# Tuning a minibinder against a Dyadobacter nucleotidyl transferase domain protein

The target is a polymerase nucleotidyl transferase domain-containing protein from Dyadobacter.

Target sequence: MSNRKVPEPVKALTEEFVAEVRALYGTRLHQVILFGSYARGEQHEESDVDYLVVLNDRELKTFAEISKMSPITSSLGLKYNLWISAIPFTVDKLLPGNALLSAAIHEEGIVL

Starting binder sequence: EVEIEIDEDGNKFYKRIRNKGNIFELTVEMDDDGKPLYLRIKIPIDVDDDDDDEEDKKIIFLLENKKRTFKKLFELLELEKKQ

Predicted starting complex, target first:
């Protein structure tokens, strides 16, 4: 994973997001990773704040999990006036068998 | 008034919000391989000059934020397929 720090403009948002996601998922939560332009330091005014929510589940109903997190991303998005995406993945999707996706997240992702 | 539908296989998401006769919709559909088939947000035609309504602005923000989340998901799934 990257050794970069969470960009200062989204530090408070990120702390709140992690806290709310941890409360929502409890022991299902494996890890939260900041990725995308904010993780690379390449963000602009219209950039989304992208979070990967890695769950311990063996399988996910992805649309259902996105809907479950929507109150969190919507509330924080309105509070901070930012576009926020929260993408749920299983631990499996980050294994070497998914090399291009895993390599992209491993290269730029900031573990939270 | 809010209506949400998620199919049992997780391949279709539909959300409809009614506010004072205005209807806002988000529809997302993908095939069994995770390929996006449909991603559409539907906002009322501006026959009333009231798109500055704070509640309507919040609804648009919520649906646009969710649309962007689905779009990001599809980008990651496409990256996965290139393996």
């Amino acid at each position: 994973m990257s050794n970069r720090k969470v960009p200062e403009p989204v530090k408070a948002l990120t702390e709140e997001f992690v806290a709310e996601v941890r409360a929502l998922y409890g022991t299902r939560l494996h890890q939260v990773i900041l990725f995308g332009s904010y993780a690379r330091g390449e963000q602009h005014e219209e950039s989304d704040v992208d979070y990967l929510v890695v769950l311990n589940d063996r399988e996910l109903k992805t649309f259902a999990e996105i809907s479950k997190m929507s109150p969190i991303t919507s509330s924080l998005g309105l509070k901070y006036n930012l576009w926020i995406s929260a993408i749920p993945f299983t631990v499996d999707k980050l294994l070497p068998g998914n090399a291009l996706l895993s390599a992209a997240i491993h290269e730029e992702g900031i573990v939270l | 008034e809010v209506e949400i539908e998620i199919d049992e296989d997780g391949n279709k998401f539909y959300k409809r919000i009614r506010n004072k006769g205005n209807i806002f919709e988000l529809t997302v559909e993908m095939d069994d391989d995770g390929k996006p088939l449909y991603l559409r947000i539907k906002i009322p035609i501006d026959v009333d000059d009231d798109d500055d309504d704070e509640e309507d602005k919040k609804i648009i923000f919520l649906l646009e934020n969710k649309k962007r989340t689905f779009k990001k998901l599809f980008e990651l799934l496409e990256l996965e397929k290139k393996q």

Every structure and every effect on binding described here is a computer prediction, with nothing measured in the lab.

## Trial 1: Lys72 to Gln

The Lys72 to Gln variant is dropped: it is predicted to bind far worse than the template, meaning the best design so far (here, the starting one). Lys72, on the binder's helix, lies against target Phe35 and Ile87 and forms a salt bridge with Asp50. Lysine suits such a spot, offering a greasy stem and a positive tip. Glutamine is shorter and neutral, and the variant has no reliable placement on the target, which suggests that the charge, the reach or both are needed.

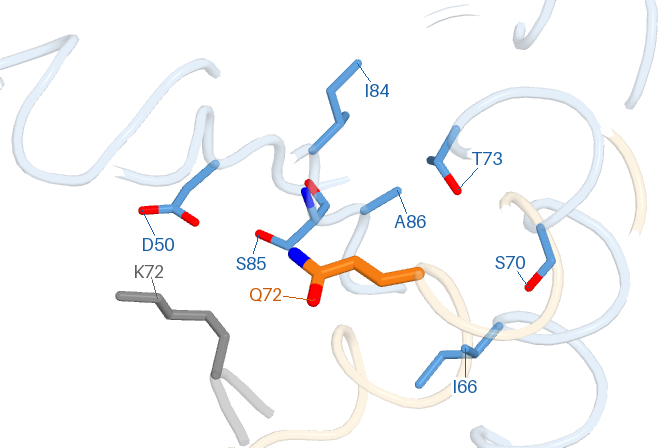
Lys72 to Gln laid onto the template's pose, with the old side chain in gray, the new one in orange and target residues, including Asp50 and Ser85, in blue. Each close-up shows one of several predicted models, with close polar atoms joined by dashes; the text follows the consensus of the predictions, so the two can differ.

## Trial 2: Lys66 to Gln and Glu80 to Met

The variant with Lys66 to Gln and Glu80 to Met is expected to bind less strongly, so the template stays. On the binder's helix, Lys66 hydrogen bonds to target Ser67 and Ser70, whereas Gln66 only grazes that area. Met80 still rests against target Lys93 but cannot keep the glutamate's salt bridge to it. Binder Leu76 and Leu79 also lose contact with target Leu101. In this template the losses seem to go unrepaid, though neither mutation can be singled out.

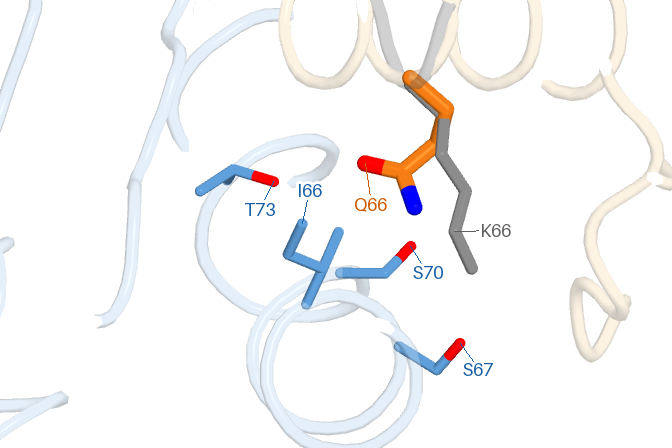
Lys66 to Gln with target Ile66, Ser67, Ser70 and Thr73.

## Trial 3: Thr69 to Leu

Against the target, the Thr69 to Leu form is predicted to perform far worse than the template. Binder Thr69 sits midway along the helix's contact face, against target Ile66 and Ser85. With leucine there, no convincing bound arrangement emerges. A plausible reading is that the space fits a compact side chain, and a longer one keeps the helix from seating.

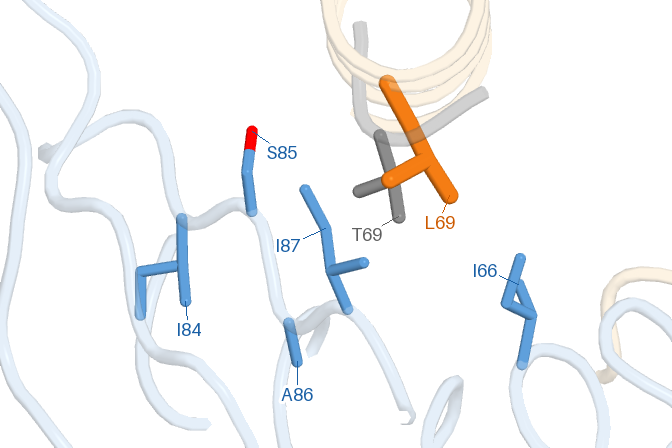
Thr69 to Leu with target Ile66 and the strand from Ile84 to Ile87.

## Trial 4: Lys58 to Ile and Leu62 to Ala

Following Lys58 to Ile and Leu62 to Ala, the modelled complex shows severely impaired binding. In the template's helix, Lys58 just brushes target Leu78, and Leu62 covers target Ser74. The variant's position is too uncertain to assign new contacts. Alanine may leave a gap over the target's helix, or the branched isoleucine may suit the binder's helix poorly, but the two effects cannot be separated.

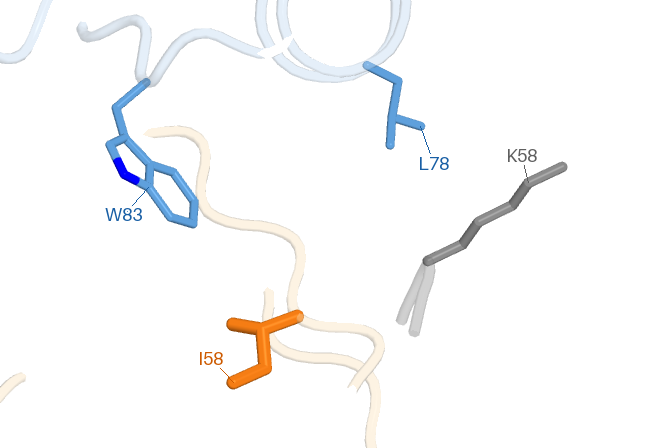
Lys58 to Ile laid onto the template's pose, with target Leu78 and Trp83.

## Trial 5: Asn65 to Glu and Arg68 to Gly

For Asn65 to Glu with Arg68 to Gly, the computed verdict is strongly detrimental. Both original helix residues lean on target Trp83. Asn65 also hydrogen bonds to the backbone of target Ile84, while Arg68 pairs with target Asp48. The variant finds no dependable docking position. It removes a positive charge, adds a negative one near an acidic patch and puts a flexible glycine in a helix, and any of these could be responsible.

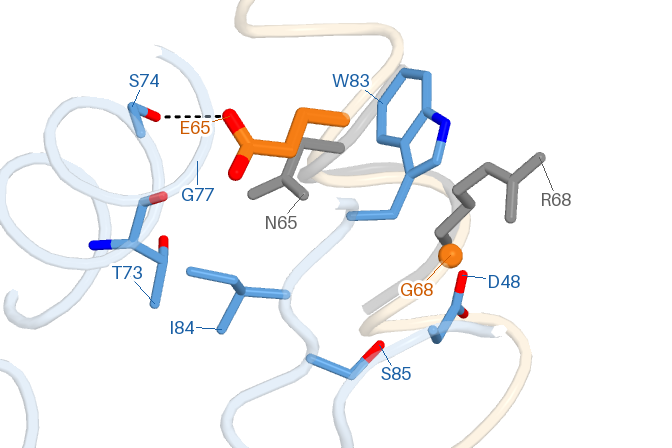
Asn65 to Glu and Arg68 to Gly, with target residues including Asp48, Trp83 and Ile84.

## Trial 6: Phe70 to Leu and Lys82 to Met

The variant with Phe70 to Leu and Lys82 to Met is set aside, as its predicted binding is worse. Binder Phe70 spans target Phe63 and Ile66, but leucine reaches only Phe63. At the helix's end, Met82 settles onto target Leu100, which lysine only skimmed. Elsewhere, binder Phe74 gains contact with Phe63, and binder Lys66 sits less closely against target Ser67. The added hydrophobic contacts may not make up for the lost ring, although either mutation could carry the cost.

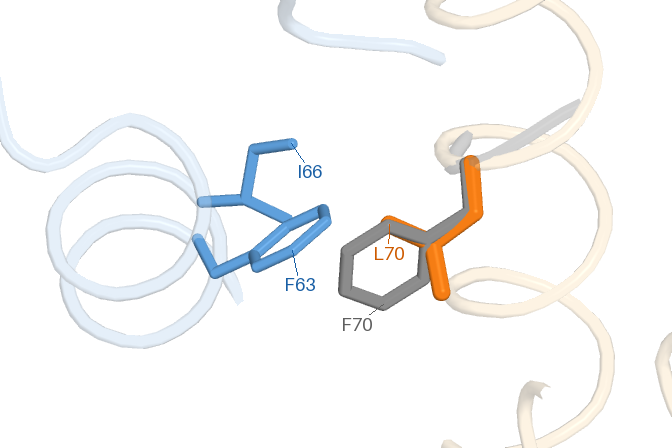
Phe70 to Leu with target Phe63 and Ile66.

## Trial 7: Lys57 to Arg

The Lys57 to Arg variant is expected to bind about as strongly as the template and is not adopted. Neither side chain makes a lasting contact with the target from this position on the binder's helix. Exchanging one long, positive residue for another away from the interface presumably changes little that the target can sense.

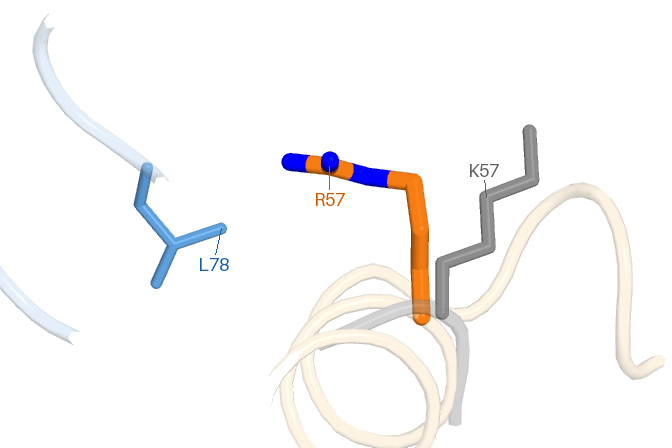
Lys57 to Arg with target Leu78.

## Trial 8: Asn11 to Asp and Phe13 to Asn

The form with Asn11 to Asp and Phe13 to Asn performs worse than the template in the predictions. Binder Asn11, in a loop, has a faint contact with target Phe63 that aspartate does not maintain. Position 13, on the binder's second strand, still meets Phe63 after the change. A small polar amide is probably a poorer partner for that ring than another aromatic ring is, though the loop mutation may contribute.

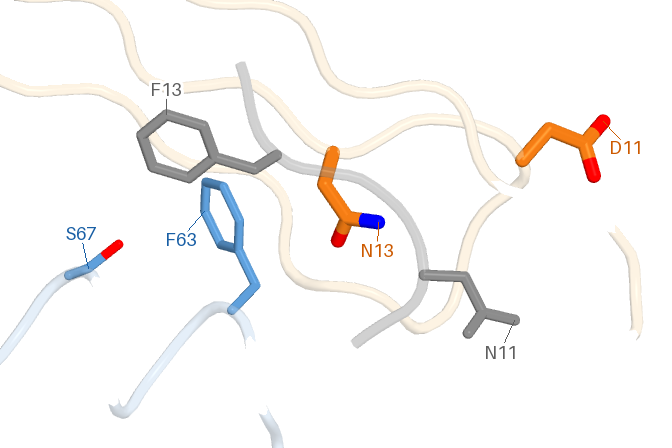
Phe13 to Asn and Asn11 to Asp, with target Phe63 and Ser67.

## Trial 9: Gly10 to Asp

Following Gly10 to Asp, the complex shows improved predicted binding, and this variant becomes the template. Gly10, in the loop between the binder's first two strands, hardly reaches target Phe63. Aspartate nestles against target Lys61, Thr62 and Phe63 and hydrogen bonds to the backbone of Thr62, Phe63 and Ala64. Binder Phe74 also joins in at Phe63, and binder Glu80 sits closer against target Lys93.

Target Thr62 to Ala64 form the start of a helix, where backbone NH groups lack their usual partners. A short, negative side chain is a classic cap for such a site, which likely explains the gain.

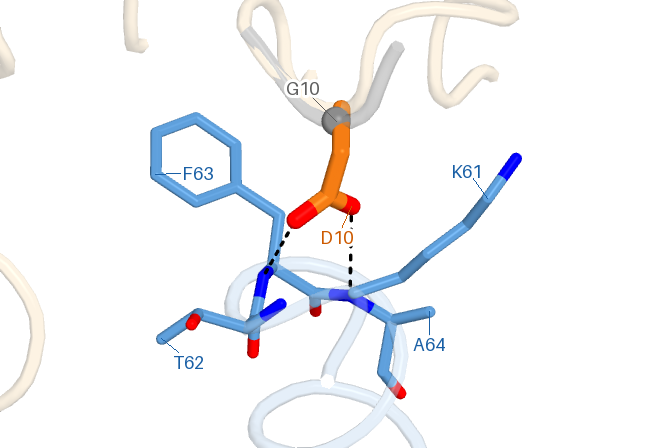
Gly10 to Asp with target Lys61, Thr62, Phe63 and Ala64.

## Trial 10: Lys66 to Gln and Glu80 to Met

For Lys66 to Gln and Glu80 to Met, now made alongside Asp10, the computed verdict is beneficial, and both are carried forward. Gln66 again gives up the hydrogen bonds to target Ser67 and Ser70. Met80 loses the salt bridge and a contact with target Leu101, but lies against target Phe89 as well as Lys93, a reasonable home for a flexible hydrophobic chain.

Elsewhere, binder Asn65 gains a hydrogen bond to target Thr73, and binder Phe13 reaches Ser67. Binder Ile6 leaves target Phe63, while Asp10 loses its Lys61 contact and its bond to Thr62. The same pair hurt in trial 2, so Asp10 perhaps seats the binder differently enough to make the trade worthwhile.

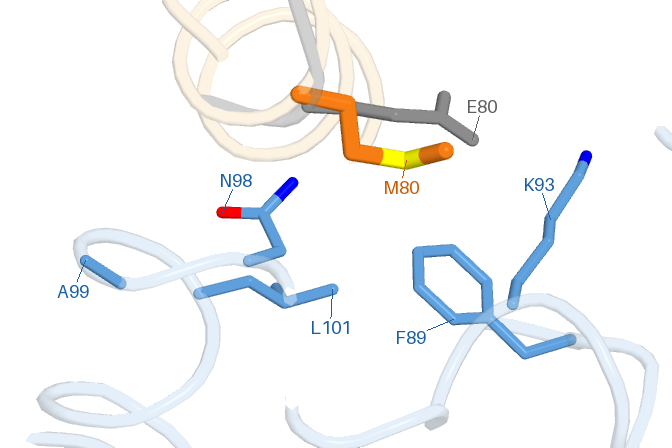
Glu80 to Met with target residues including Phe89, Lys93 and Leu101.

## Trial 11: Leu37 to Glu and Leu79 to Ala

When Leu37 to Glu and Leu79 to Ala are applied, the hold on the target is predicted to weaken. Position 37, on the binder's fourth strand, has no stable target contact before or after. Leu79, late in the helix, rests on target Leu100, which alanine scarcely reaches. Binder Val28 also comes away from target Phe63. Thinner hydrophobic contact may play a part, but the loss cannot be pinned on either mutation.

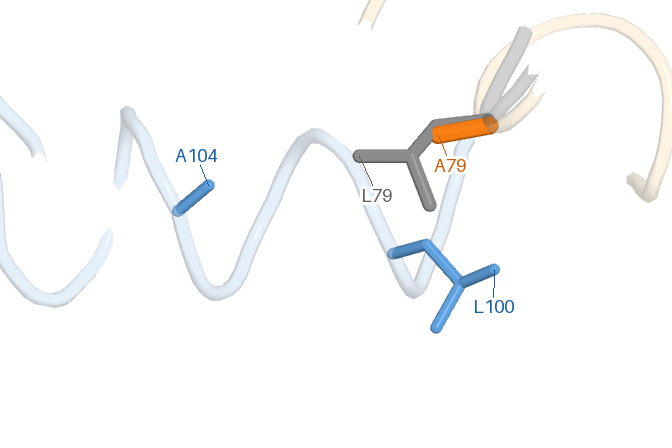
Leu79 to Ala with target Leu100 and Ala104.

## Trial 12: Arg68 to Lys and Phe70 to Leu

The variant with Arg68 to Lys and Phe70 to Leu is dropped, with far worse predicted binding. Lys68 keeps the positive charge and the contact with target Trp83, yet the salt bridge to target Asp48 disappears. Leu70 again holds target Phe63 and misses Ile66. Binder Leu73 and Lys82 also slip off target Phe63 and Leu100, respectively. Arginine's longer reach and forked tip may be what Asp48 needs, though the smaller side chain at 70 could share the blame.

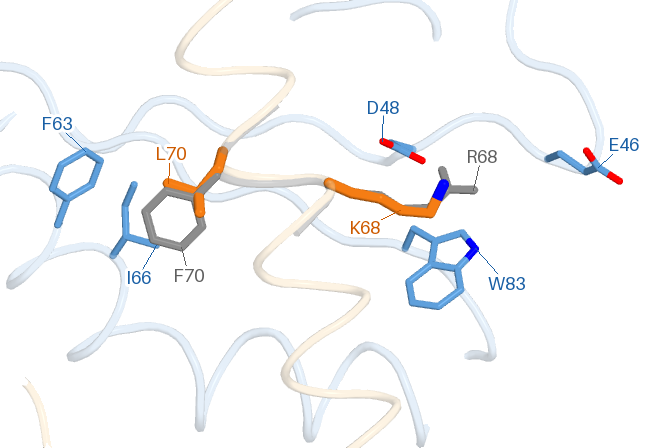
Arg68 to Lys and Phe70 to Leu, with target Glu46, Asp48, Phe63, Ile66 and Trp83.

## Trial 13: Leu76 to His

The Leu76 to His variant is expected to bind less strongly. From the binder's helix, Leu76 fills a hydrophobic patch made of target Phe35, Ile87 and Phe89. Histidine keeps Phe35 but exchanges the others for target Leu101. Its neighbours are affected too: binder Lys72 leaves Phe35, and Met80 trades Phe89 for target Ala99. A flat, polar ring appears to match this greasy surface less well than leucine does.

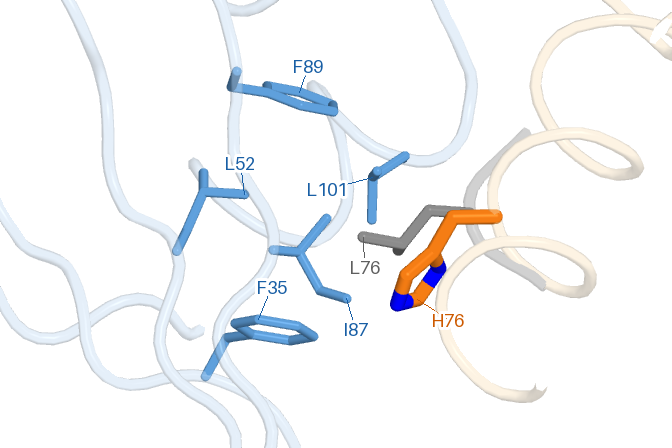
Leu76 to His with target Phe35, Leu52, Ile87, Phe89 and Leu101.

## Trial 14: Glu64 to Gln

Against the target, the Glu64 to Gln form is predicted to perform on a par with the template, which is retained. Both side chains extend from the binder's helix to lie against target Trp83. They are nearly the same shape, so this contact seems not to depend on the negative charge.

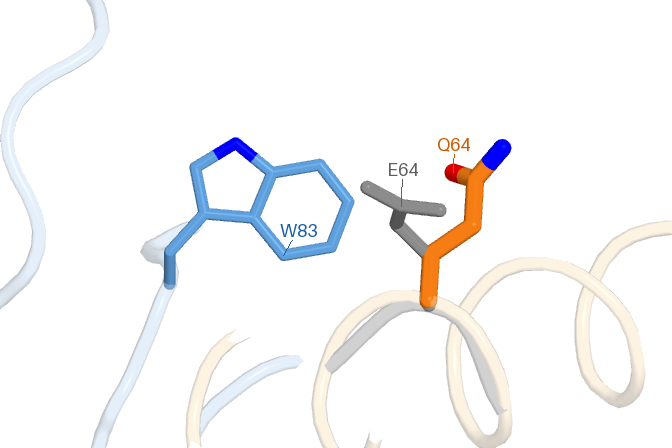
Glu64 to Gln with target Trp83.

## Trial 15: Lys12 to Gly

Following Lys12 to Gly, the modelled complex shows impaired binding. Position 12, on the binder's second strand, only grazes target Phe63 in either form. Binder Val28 loses Phe63, but binder Glu8, Phe61 and Gln66 gain interactions with target Ala64, Ser74 and Ser67, respectively, so the contacts do not clearly explain the result. Glycine is a poor strand former and may loosen the hairpin that presents Asp10.

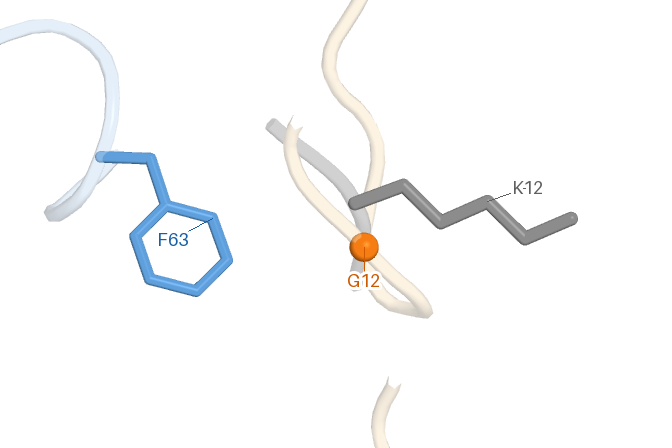
Lys12 to Gly with target Phe63.

## Trial 16: Leu37 to Glu and Tyr38 to Thr

For Leu37 to Glu with Tyr38 to Thr, the computed effect is inconsequential, and the template stays. These neighbours on the binder's fourth strand make no persistent target contact before or after, which probably explains why such different side chains are tolerated. The result also hints that Glu37 was not the sole cause of the loss in trial 11.

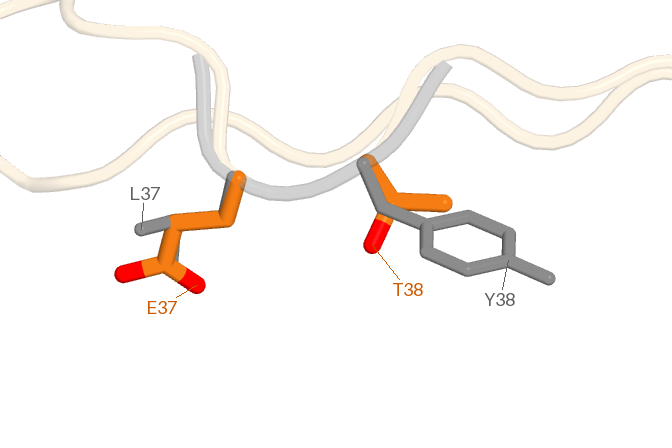
Leu37 to Glu and Tyr38 to Thr, with no target residue near enough to be drawn.

## Trial 17: Phe13 to Val

When Phe13 to Val is applied, binding is expected to weaken. The binder's phenylalanine stretches from the second strand to target Phe63 and Ser67, while valine reaches only Phe63. A new hydrogen bond from binder Thr69 to the backbone of target Ile84 apparently does not compensate. Valine is hydrophobic and comfortable in strands, so the ring's size or aromatic character seems to matter, in keeping with trial 8.

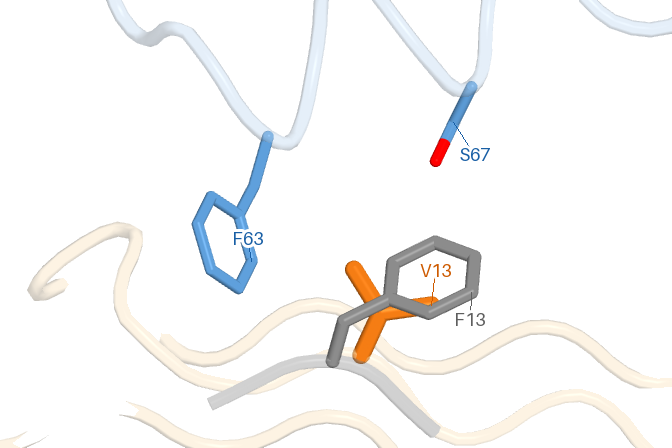
Phe13 to Val with target Phe63 and Ser67.

## Trial 18: Val2 to Glu and Leu79 to Ala

The variant with Val2 to Glu and Leu79 to Ala brings no real gain or loss in predicted binding and is not kept. Binder position 2, near the chain's start, has no regular target contact either way. Ala79 again nearly lets go of target Leu100, and binder Phe13 leaves target Ser67. Possibly offsetting this, binder Ile6 meets target Phe63 and Ala64, and the backbone of binder Glu8 bonds to target Lys61. Set beside trial 11, the cost of trimming Leu79 seems to depend on context.

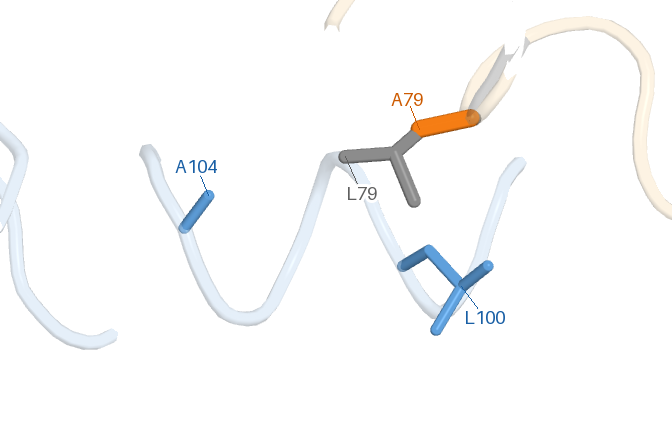
Leu79 to Ala with target Leu100 and Ala104.

## The final design

The best design overall comes from trial 10 and carries Gly10 to Asp, Lys66 to Gln and Glu80 to Met. It is predicted to bind better than the start, and its interface is modelled with confidence.

Final binder sequence: EVEIEIDEDDNKFYKRIRNKGNIFELTVEMDDDGKPLYLRIKIPIDVDDDDDDEEDKKIIFLLENQKRTFKKLFELLELMKKQ

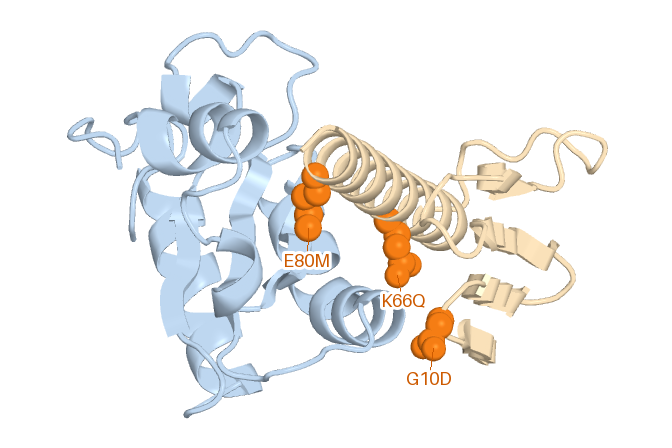
The whole final complex, with the target in pale blue, the binder in pale orange and the side chains that differ from the start as orange spheres.

## What this target wants from a binder

The predictions favor a long binder helix with well-placed positive charges: lysine at 72 for target Asp50 and, judging from paired mutations, arginine at 68 for target Asp48. Between them, compact Thr69 is much preferred to leucine. Binder Asn65 bonds to target Thr73 and the Ile84 backbone, while binder Phe61 and Leu62 cover the region around target Trp83 and Ser74, though none of these three was tested alone.

Two target patches favor hydrophobic cover. Around target Phe63, the preferred design has aromatic rings at binder 13 and 70, supported by Val28, Met30, Leu73 and Phe74. Around target Phe35, Ile87 and Phe89, it has leucine at 76 and methionine at 80, the latter favored together with Gln66 and only once Asp10 is present. That aspartate, apparently capping a target helix, is the one mutation that improves predicted binding on its own.

The predictions argue against neutralizing Lys72, lengthening Thr69, shrinking the rings around target Phe63, making position 76 polar or putting glycine at 12. Binder positions 57 and 64 accept conservative swaps, and 2, 37, 38 and 79 tolerate larger changes in some combinations, without predicted gain.